User: What surface does this 64-residue minibinder cover? Its target is a eukaryotic peptidase S9 prolyl oligopeptidase catalytic domain-containing protein.

Target: MGFADPSKIAAVGISHGGFLTTHLIGQAPDKFAAAAARNPVCNFALMVGTTDIPDWCYYEAFGNEAKSNYTAAPSAEHLALFYDKSPISHVSKVKAPTLMILGAKDLRVPITDGLQYARALKENGRAG

Starting binder: QSYLGGLSPEQLAVLKIVLKQYYPDFDEDDDDEVEEAMEKFIKDHDYIIIDVDNKVLILMDRLQ

Structure prediction before any mutation:
């Protein structure tokens, strides 16, 4: 793939790579000219209540302490940590035009993550 | 309908990369072949286009 500007690149990710993509475009917005993400993980605070593998959300947020912190009804403190670790906490900084490819049948990364993230991106475009 | 007219050059380049992952043989420099690849991609996955603007393009599976 050729980029017209060597100081800017495109971020393309699928599944877990989609999580990396949504994180990168928010945390390093000046490095990316465009992005594509398929079934991205965007918000652990939402995903933990909708996914078929909520343990994984705990592992991503707590690392080695996930097992000792796991609960089916996350506390407000857990949800705040989930949010802080999520790509959506950086969404206000995103500059890159973004293609979202969302699978309604994906039980691991529910479509609601991508839909929420896309809505947040559109709000940035309408800020004014 | 042409879905490509609303895309920035950068978005179009990224879309072509995604399309090449599914259909490696199309000519990405031929606009008609790019349109055909996009149409096939939407049809093969039963996607619908939810939203198109200069910031966000959303493709989503049709719900059952």
């Amino acid at each position: 793939m050729g980029f017209a500007d060597p100081s800017k690149i495109a971020a393309v990710g699928i599944s877990h790579g989609g999580f990396l993509t949504t994180h990168l475009i928010g945390q390093a917005p000046d490095k990316f000219a465009a992005a594509a993400a398929r079934n991205p993980v965007c918000n652990f605070a939402l995903m933990v209540g909708t996914t078929d593998i909520p343990d994984w959300c705990y592992y991503e947020a707590f690392g080695n302490e996930a097992k000792s912190n796991y609960t089916a009804a996350p506390s407000a403190e857990h949800l705040a940590l989930f949010y802080d670790k999520s790509p959506i906490s950086h969404v206000s900084k995103v500059k890159a035009p973004t293609l979202m490819i969302l699978g309604a049948k994906d039980l691991r990364v529910p479509i609601t993550d991508g839909l929420q993230y896309a809505r947040a991106l559109k709000e940035n475009g309408r800020a004014g | 309908q042409s879905y490509l007219g609303g895309l920035s050059p950068e978005q179009l380049a990224v879309l072509k990369i995604v399309l090449k992952q599914y259909y490696p043989d199309f000519d990405e420099d031929d606009d008609d072949e790019v349109e055909e690849a996009m149409e096939k991609f939407i049809k093969d996955h039963d996607y619908i286009i939810i939203d198109v603007d200069n910031k966000v393009l959303i493709l989503m599976d049709r719900l059952q």

Expert: It covers a largely hydrophobic patch around the target strand running from Thr98 to Leu102. The binder's second strand pairs with it through backbone hydrogen bonds, while the second helix lies over the target's Ala34 to Ala36. All structures and binding effects here are computed, not measured.

User: Explain what the binder replacement Gln11→Leu does to binding.

Expert: Gln11, in the second helix, rests against the target's Pro97. The replacement enhances predicted binding, and this design becomes the baseline. Leucine keeps that contact and adds the target's Thr98 and Leu99, probably because a hydrocarbon side chain suits this patch better than a polar amide.

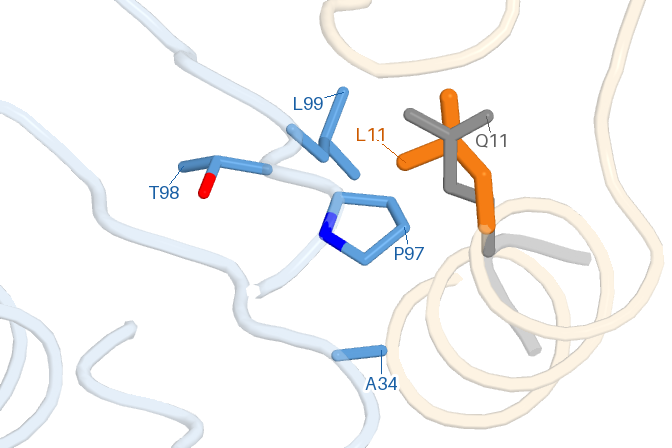
Gln11→Leu, with the old side chain gray, the new one orange, and target residues Ala34, Pro97, Thr98 and Leu99 blue. Dashes in these pictures mark polar contacts in a single prediction; the text counts only contacts that most of the models share.

User: Does Val14→Phe leave binding better or worse than the baseline?

Expert: Val14, on the same helix, covers the target's Ala34, Ala35 and Ala36. Predicted binding is worse, so valine stays. Phenylalanine loses Ala35, and contacts rearrange around the binder's distant Asp61. The ring may be too bulky for such a close fit.

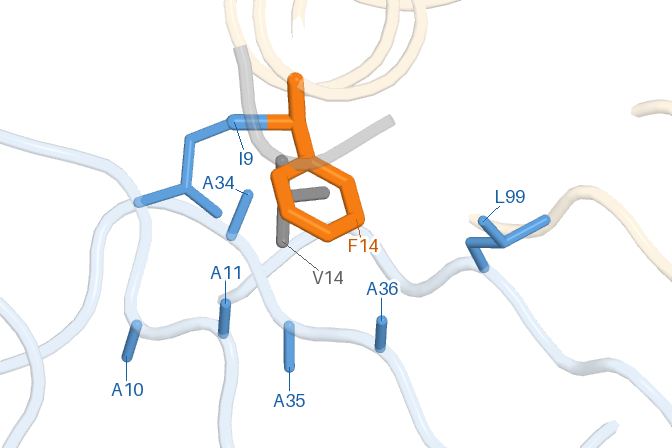
Val14→Phe beside target residues Ala34, Ala35, Ala36 and Leu99.

User: Good or bad for binding: Leu57→Lys?

Expert: Leu57, in the pairing strand, touches the target's Leu99 and makes backbone hydrogen bonds with Thr98 and Met100. The prediction is very bad, and leucine stays. No reliable bound arrangement emerges, plausibly because burying a charge against Leu99 is costly.

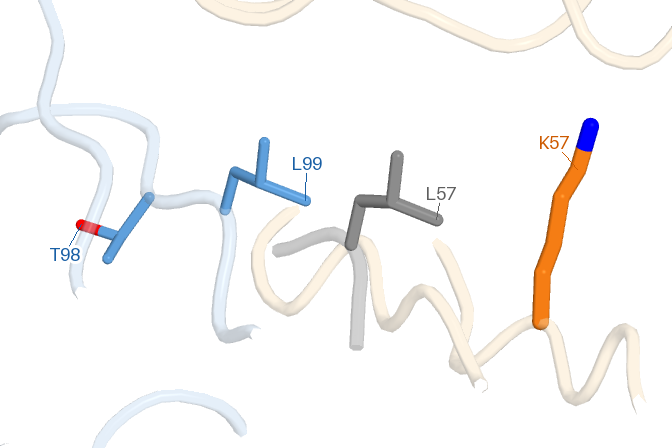
Leu57→Lys overlaid on the baseline pose, with target residues Thr98 and Leu99.

User: Would Val18→Ala strengthen the grip?

Expert: Val18, in the second helix, also meets the target's Leu99. Predicted binding stays roughly where it is, and the baseline keeps valine. Alanine only grazes Leu99, suggesting that this contact contributes little.

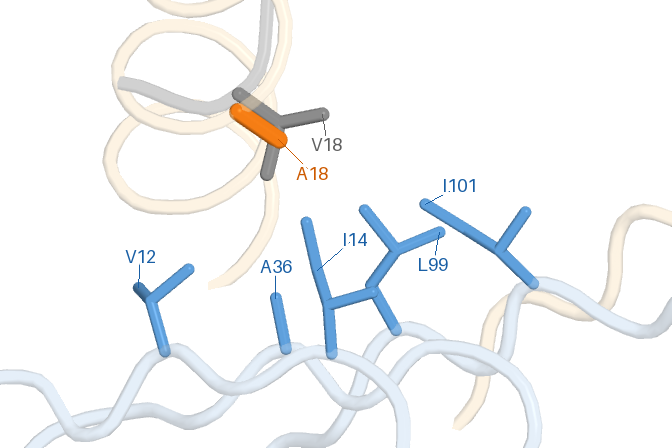
Val18→Ala near target residues Val12, Ile14, Leu99 and Ile101.

User: What is your verdict on Lys16→Tyr with Val56→Leu: a help, a hindrance, or neither?

Expert: Lys16, in the second helix, has no lasting target contact, while Val56, in the pairing strand, touches the target's Leu121. The pair is a predicted help, and both carry forward. Tyr16 finds no steady partner either, but Leu56 settles against the target's Thr98 and Met100. Its longer reach may matter, though this design alone cannot separate the two replacements.

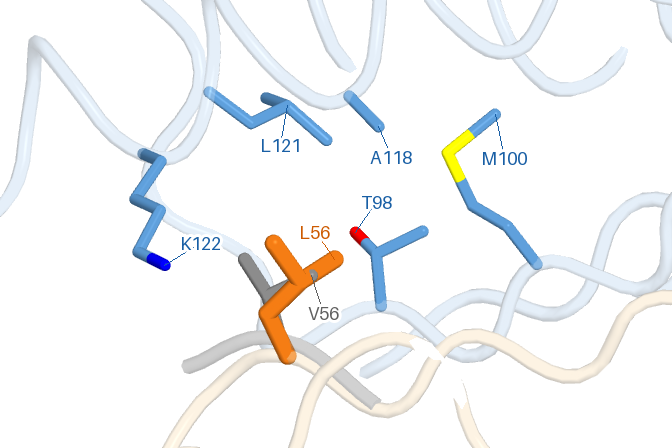
Val56→Leu among target residues Thr98, Met100, Leu121 and Lys122.

User: Is binding preserved in the Phe41→Glu design?

Expert: Phe41, in the third helix, leans on the target's Ile101. Predicted binding is sharply reduced, so phenylalanine stays. The binder has no convincing placement, perhaps because a carboxylate makes a poor cover for isoleucine's hydrocarbon surface.

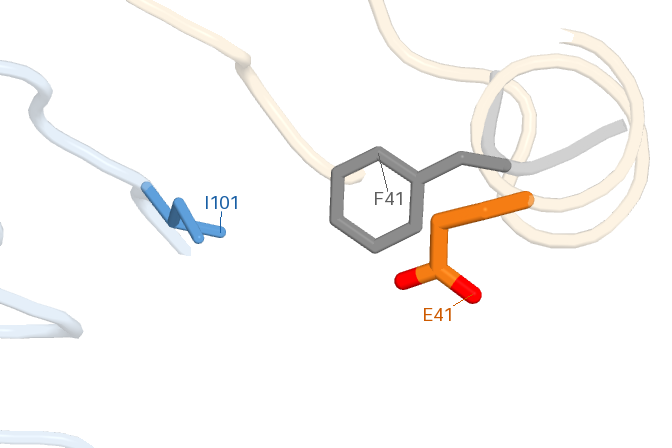
Phe41→Glu beside target residue Ile101.

User: Explain what Phe41→Glu, Lys55→Asn, Leu56→Ala and Asp61→Phe do together.

Expert: Loop residue Lys55 touches the target's Pro97 and pairs with its Thr98 backbone. Leu56 meets the target's Thr98 and Met100, and Asp61, ending the pairing strand, contacts the target from Leu102 to Ala104. The set greatly impairs predicted binding and is dropped. There is no trustworthy complex to inspect. Glu41 alone is similarly damaging, so the other three cannot be judged.

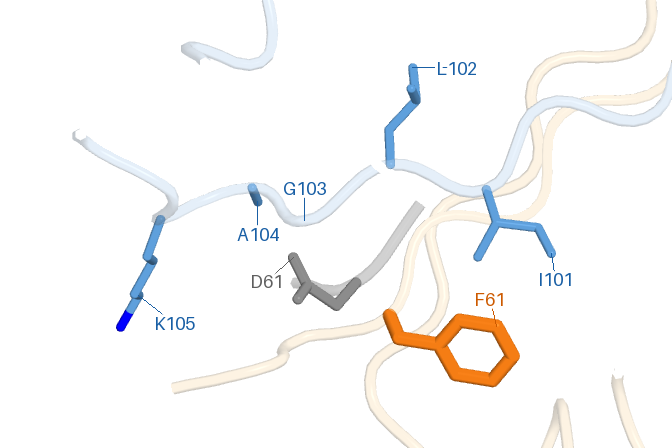
Asp61→Phe beside target residues Ile101 to Lys105.

User: Is binding better or worse with Leu56→Tyr?

Expert: Leu56 lies against the target's Thr98 and Met100. Modelled binding is better, making this the baseline. Tyrosine spans the target's Thr98, Leu121, Lys122 and Gly125 and hydrogen-bonds to the Leu121 backbone. A broad ring with a hydroxyl seems well suited to bridging the target's strand and helix, although a few contacts elsewhere disappear.

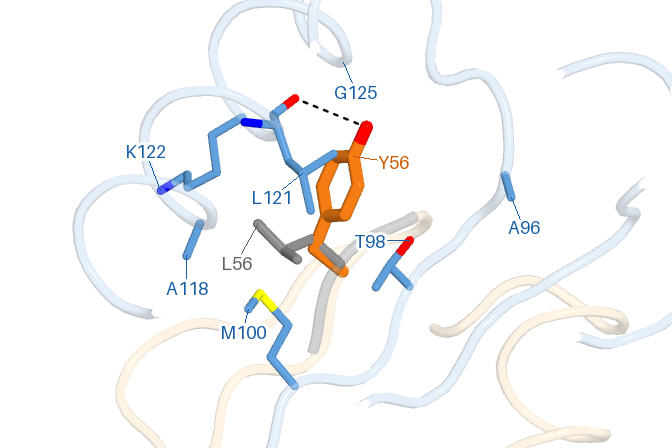
Leu56→Tyr among target residues Thr98, Met100, Leu121, Lys122 and Gly125.

User: Is Leu15→Phe good or bad for binding?

Expert: Leu15, in the second helix, only brushes the target's Leu99. The replacement is predicted to be very bad and is not kept. Phenylalanine presses on Leu99 while the binder's Val18 loses it. Crowding is possible, but that exchange hardly explains so large a loss.

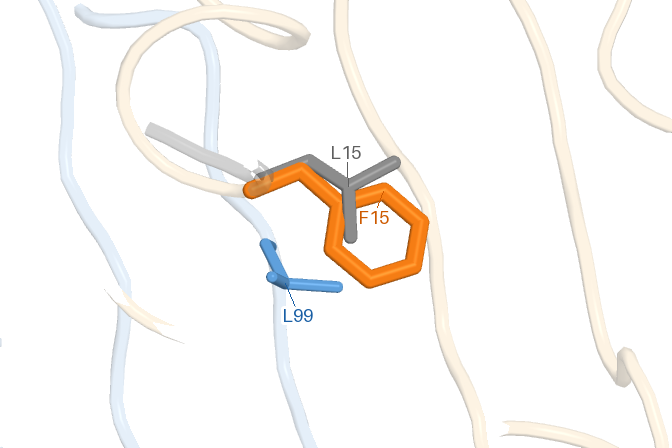
Leu15→Phe beside target residue Leu99.

User: Would Ser8→Lys, Val14→Leu, Tyr16→Leu and Leu57→Tyr strengthen the grip?

Expert: Loop residue Ser8 skims the target's Pro97, Val14 covers its alanine stretch, Tyr16 has no steady partner, and Leu57 meets the target's Leu99. The predicted grip weakens greatly, so the baseline stands. Lys8 now rests on Pro97 and the other three keep their contact patterns, while the binder's Val18 and Asp51 lose packing. Extra bulk at 14 or 57 may be responsible, but neither is isolated.

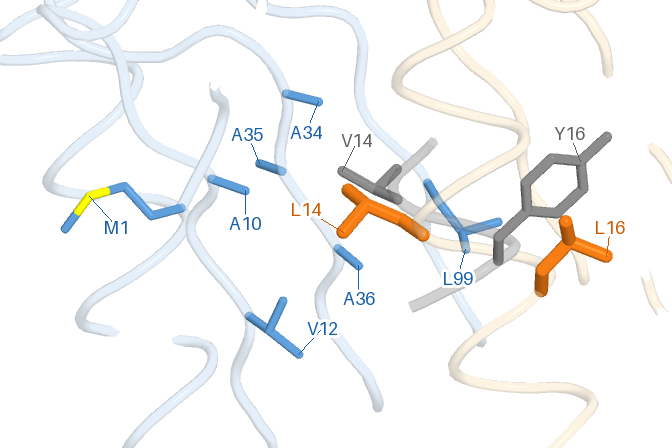
Val14→Leu and Tyr16→Leu with target residues Met1, Ala34 to Ala36 and Leu99.

User: Is Leu57→Gln a help, a hindrance, or neither?

Expert: Leu57 still sits on the target's Leu99, within the backbone pairing. Glutamine is a major predicted hindrance and is discarded. No dependable pose appears. Since neutral glutamine fares poorly just as lysine does, losing hydrophobic packing is a likelier explanation than charge alone.

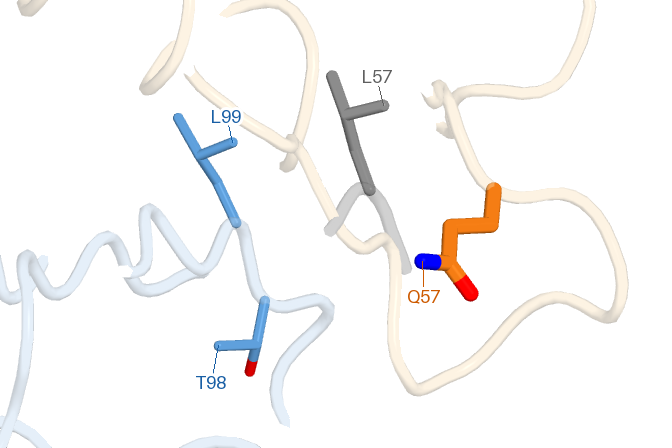
Leu57→Gln overlaid on the baseline pose, with target residues Thr98 and Leu99.

User: Is binding preserved with Leu15→Gln?

Expert: Leu15 makes only glancing contact with the target's Leu99. Computed binding is greatly reduced, so leucine remains. Glutamine grazes Leu99 too, leaving the result unexplained by contacts. With phenylalanine also disfavored, leucine may support the binder's own fold.

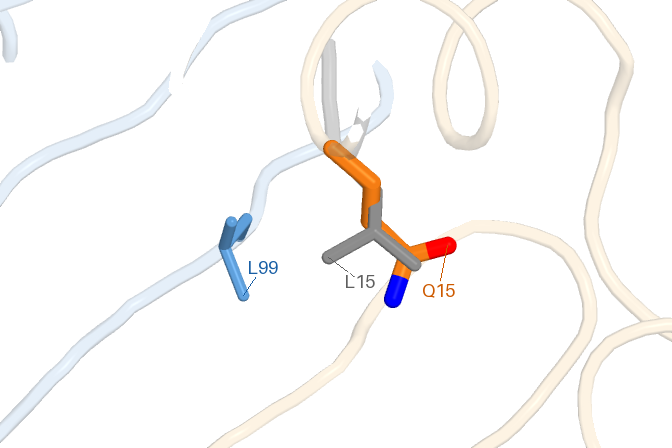
Leu15→Gln beside target residue Leu99.

User: What does Leu59→Pro do to binding?

Expert: Leu59, in the pairing strand, touches the target's Leu99 and Ile101 and shares backbone hydrogen bonds with Met100 and Leu102. Proline severely impairs predicted binding and is rejected. The position loses steady target contact, the binder shifts, and its Asp51 loses a salt bridge to the target's Lys122. Proline lacks a backbone amide hydrogen and fits strands poorly, which probably disrupts the pairing.

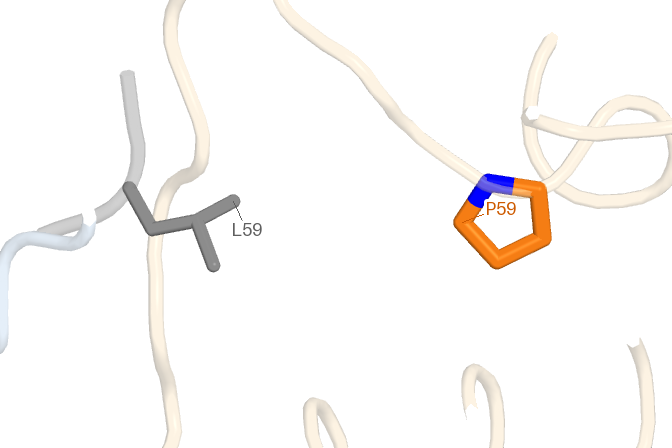
Leu59→Pro, with the baseline binder overlaid on the new pose.

User: Do Lys55→Asn, Tyr56→Leu, Ile58→Val and Asp61→Glu leave binding better or worse?

Expert: Lys55 contacts the target's Pro97 and Thr98, and Tyr56 bridges its strand and helix. Strand residue Ile58 touches the target's Met100 and Ala118, and Asp61 lies along its Leu102 to Ala104. Predicted binding is better, and all four enter the baseline.

Asn55 keeps the same partners. Leu56 holds the target's Thr98, Leu121 and Lys122, without tyrosine's hydrogen bond. Val58 adds the target's Leu102, and Glu61 adds packing against its Ala104. A better fit along the strand may offset losing the ring, but no single replacement can take the credit.

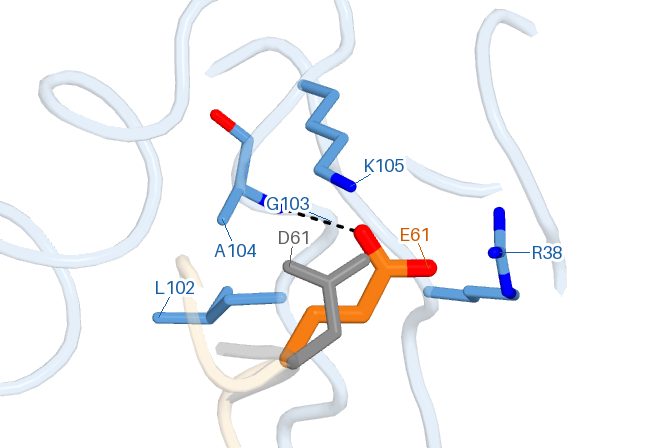
Asp61→Glu with target residues Arg38 and Leu102 to Lys105.

User: Good or bad: Leu56→Val with Met60→Lys?

Expert: Leu56 touches the target's Thr98, Leu121 and Lys122, while Met60, farther along the strand, meets the target's Leu102 and Ile111. The pair is bad for predicted binding, and neither is kept. Val56 retains only Lys122, and Lys60 only Ile111. Either loss of packing could contribute.

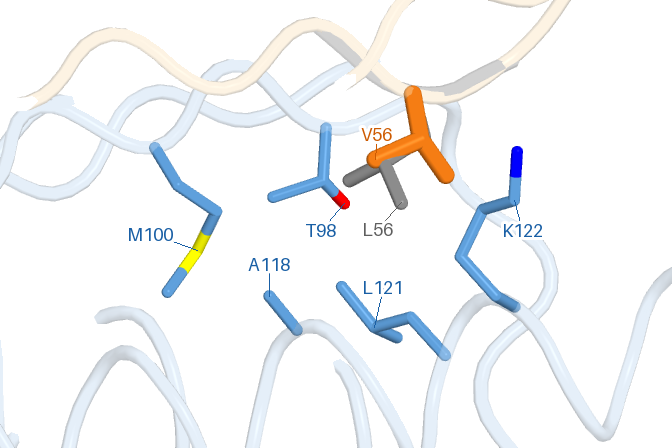
Leu56→Val, from the paired replacement, near target residues Thr98, Leu121 and Lys122.

User: Would Leu56→Val alone strengthen the grip?

Expert: Leu56 again starts against the target's Thr98, Leu121 and Lys122. The predicted grip weakens, so leucine stays. Valine touches only Lys122 and seems too short to span the gap. This replacement is thus enough to cause a loss, leaving the effect of Lys60 uncertain.

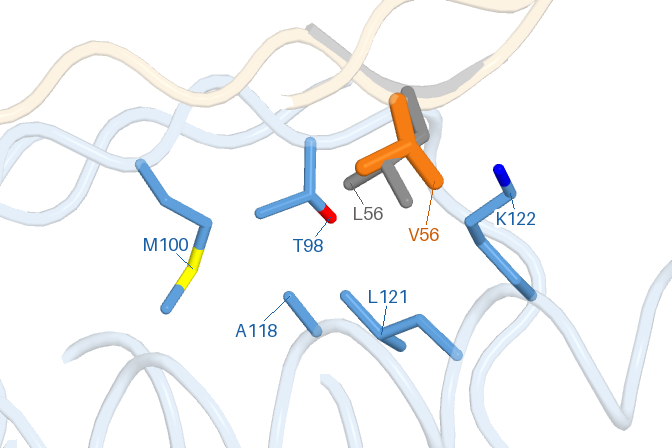
Leu56→Val among target residues Thr98, Met100, Leu121 and Lys122.

User: Which design is best overall, and what does this target want from a binder?

Expert: The best carries Gln11→Leu, Lys16→Tyr, Lys55→Asn, Val56→Leu, Ile58→Val and Asp61→Glu. It is predicted to bind far better than the start, with a confidently modelled interface.

Final binder: QSYLGGLSPELLAVLYIVLKQYYPDFDEDDDDEVEEAMEKFIKDHDYIIIDVDNNLLVLMERLQ

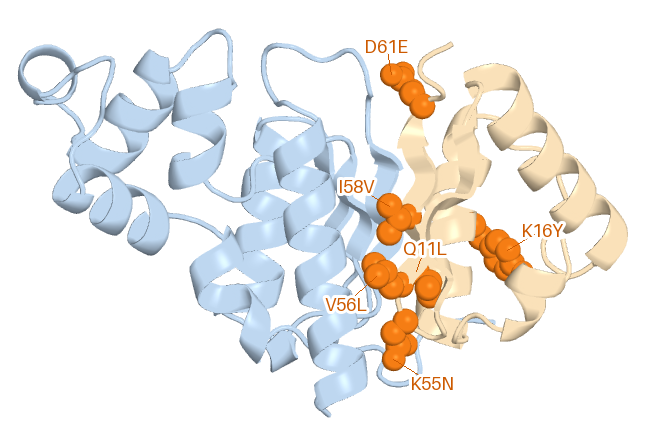
The final complex, with the target pale blue, the binder pale orange, and side chains that differ from the start as orange spheres.

The predictions favor an unbroken binder strand paired with the target's Thr98 to Leu102, with hydrophobic side chains on both faces. On one face, the binder's Leu57 and Leu59 cover the target's Leu99, joined by Leu11 from the helix, while Phe41 covers the target's Ile101. On the other, the binder's Val58 and Met60 meet the target's Leu102 and neighboring helix. Binder position 56 favors reach: in direct comparisons, leucine beats valine and tyrosine beats leucine.

In the binder's second helix, the predictions favor compact valine at 14 and leucine at 15, while 18 tolerates alanine. They argue against proline at 59, lysine or glutamine at 57, glutamate at 41, glutamine at 15, and phenylalanine at 14 or 15.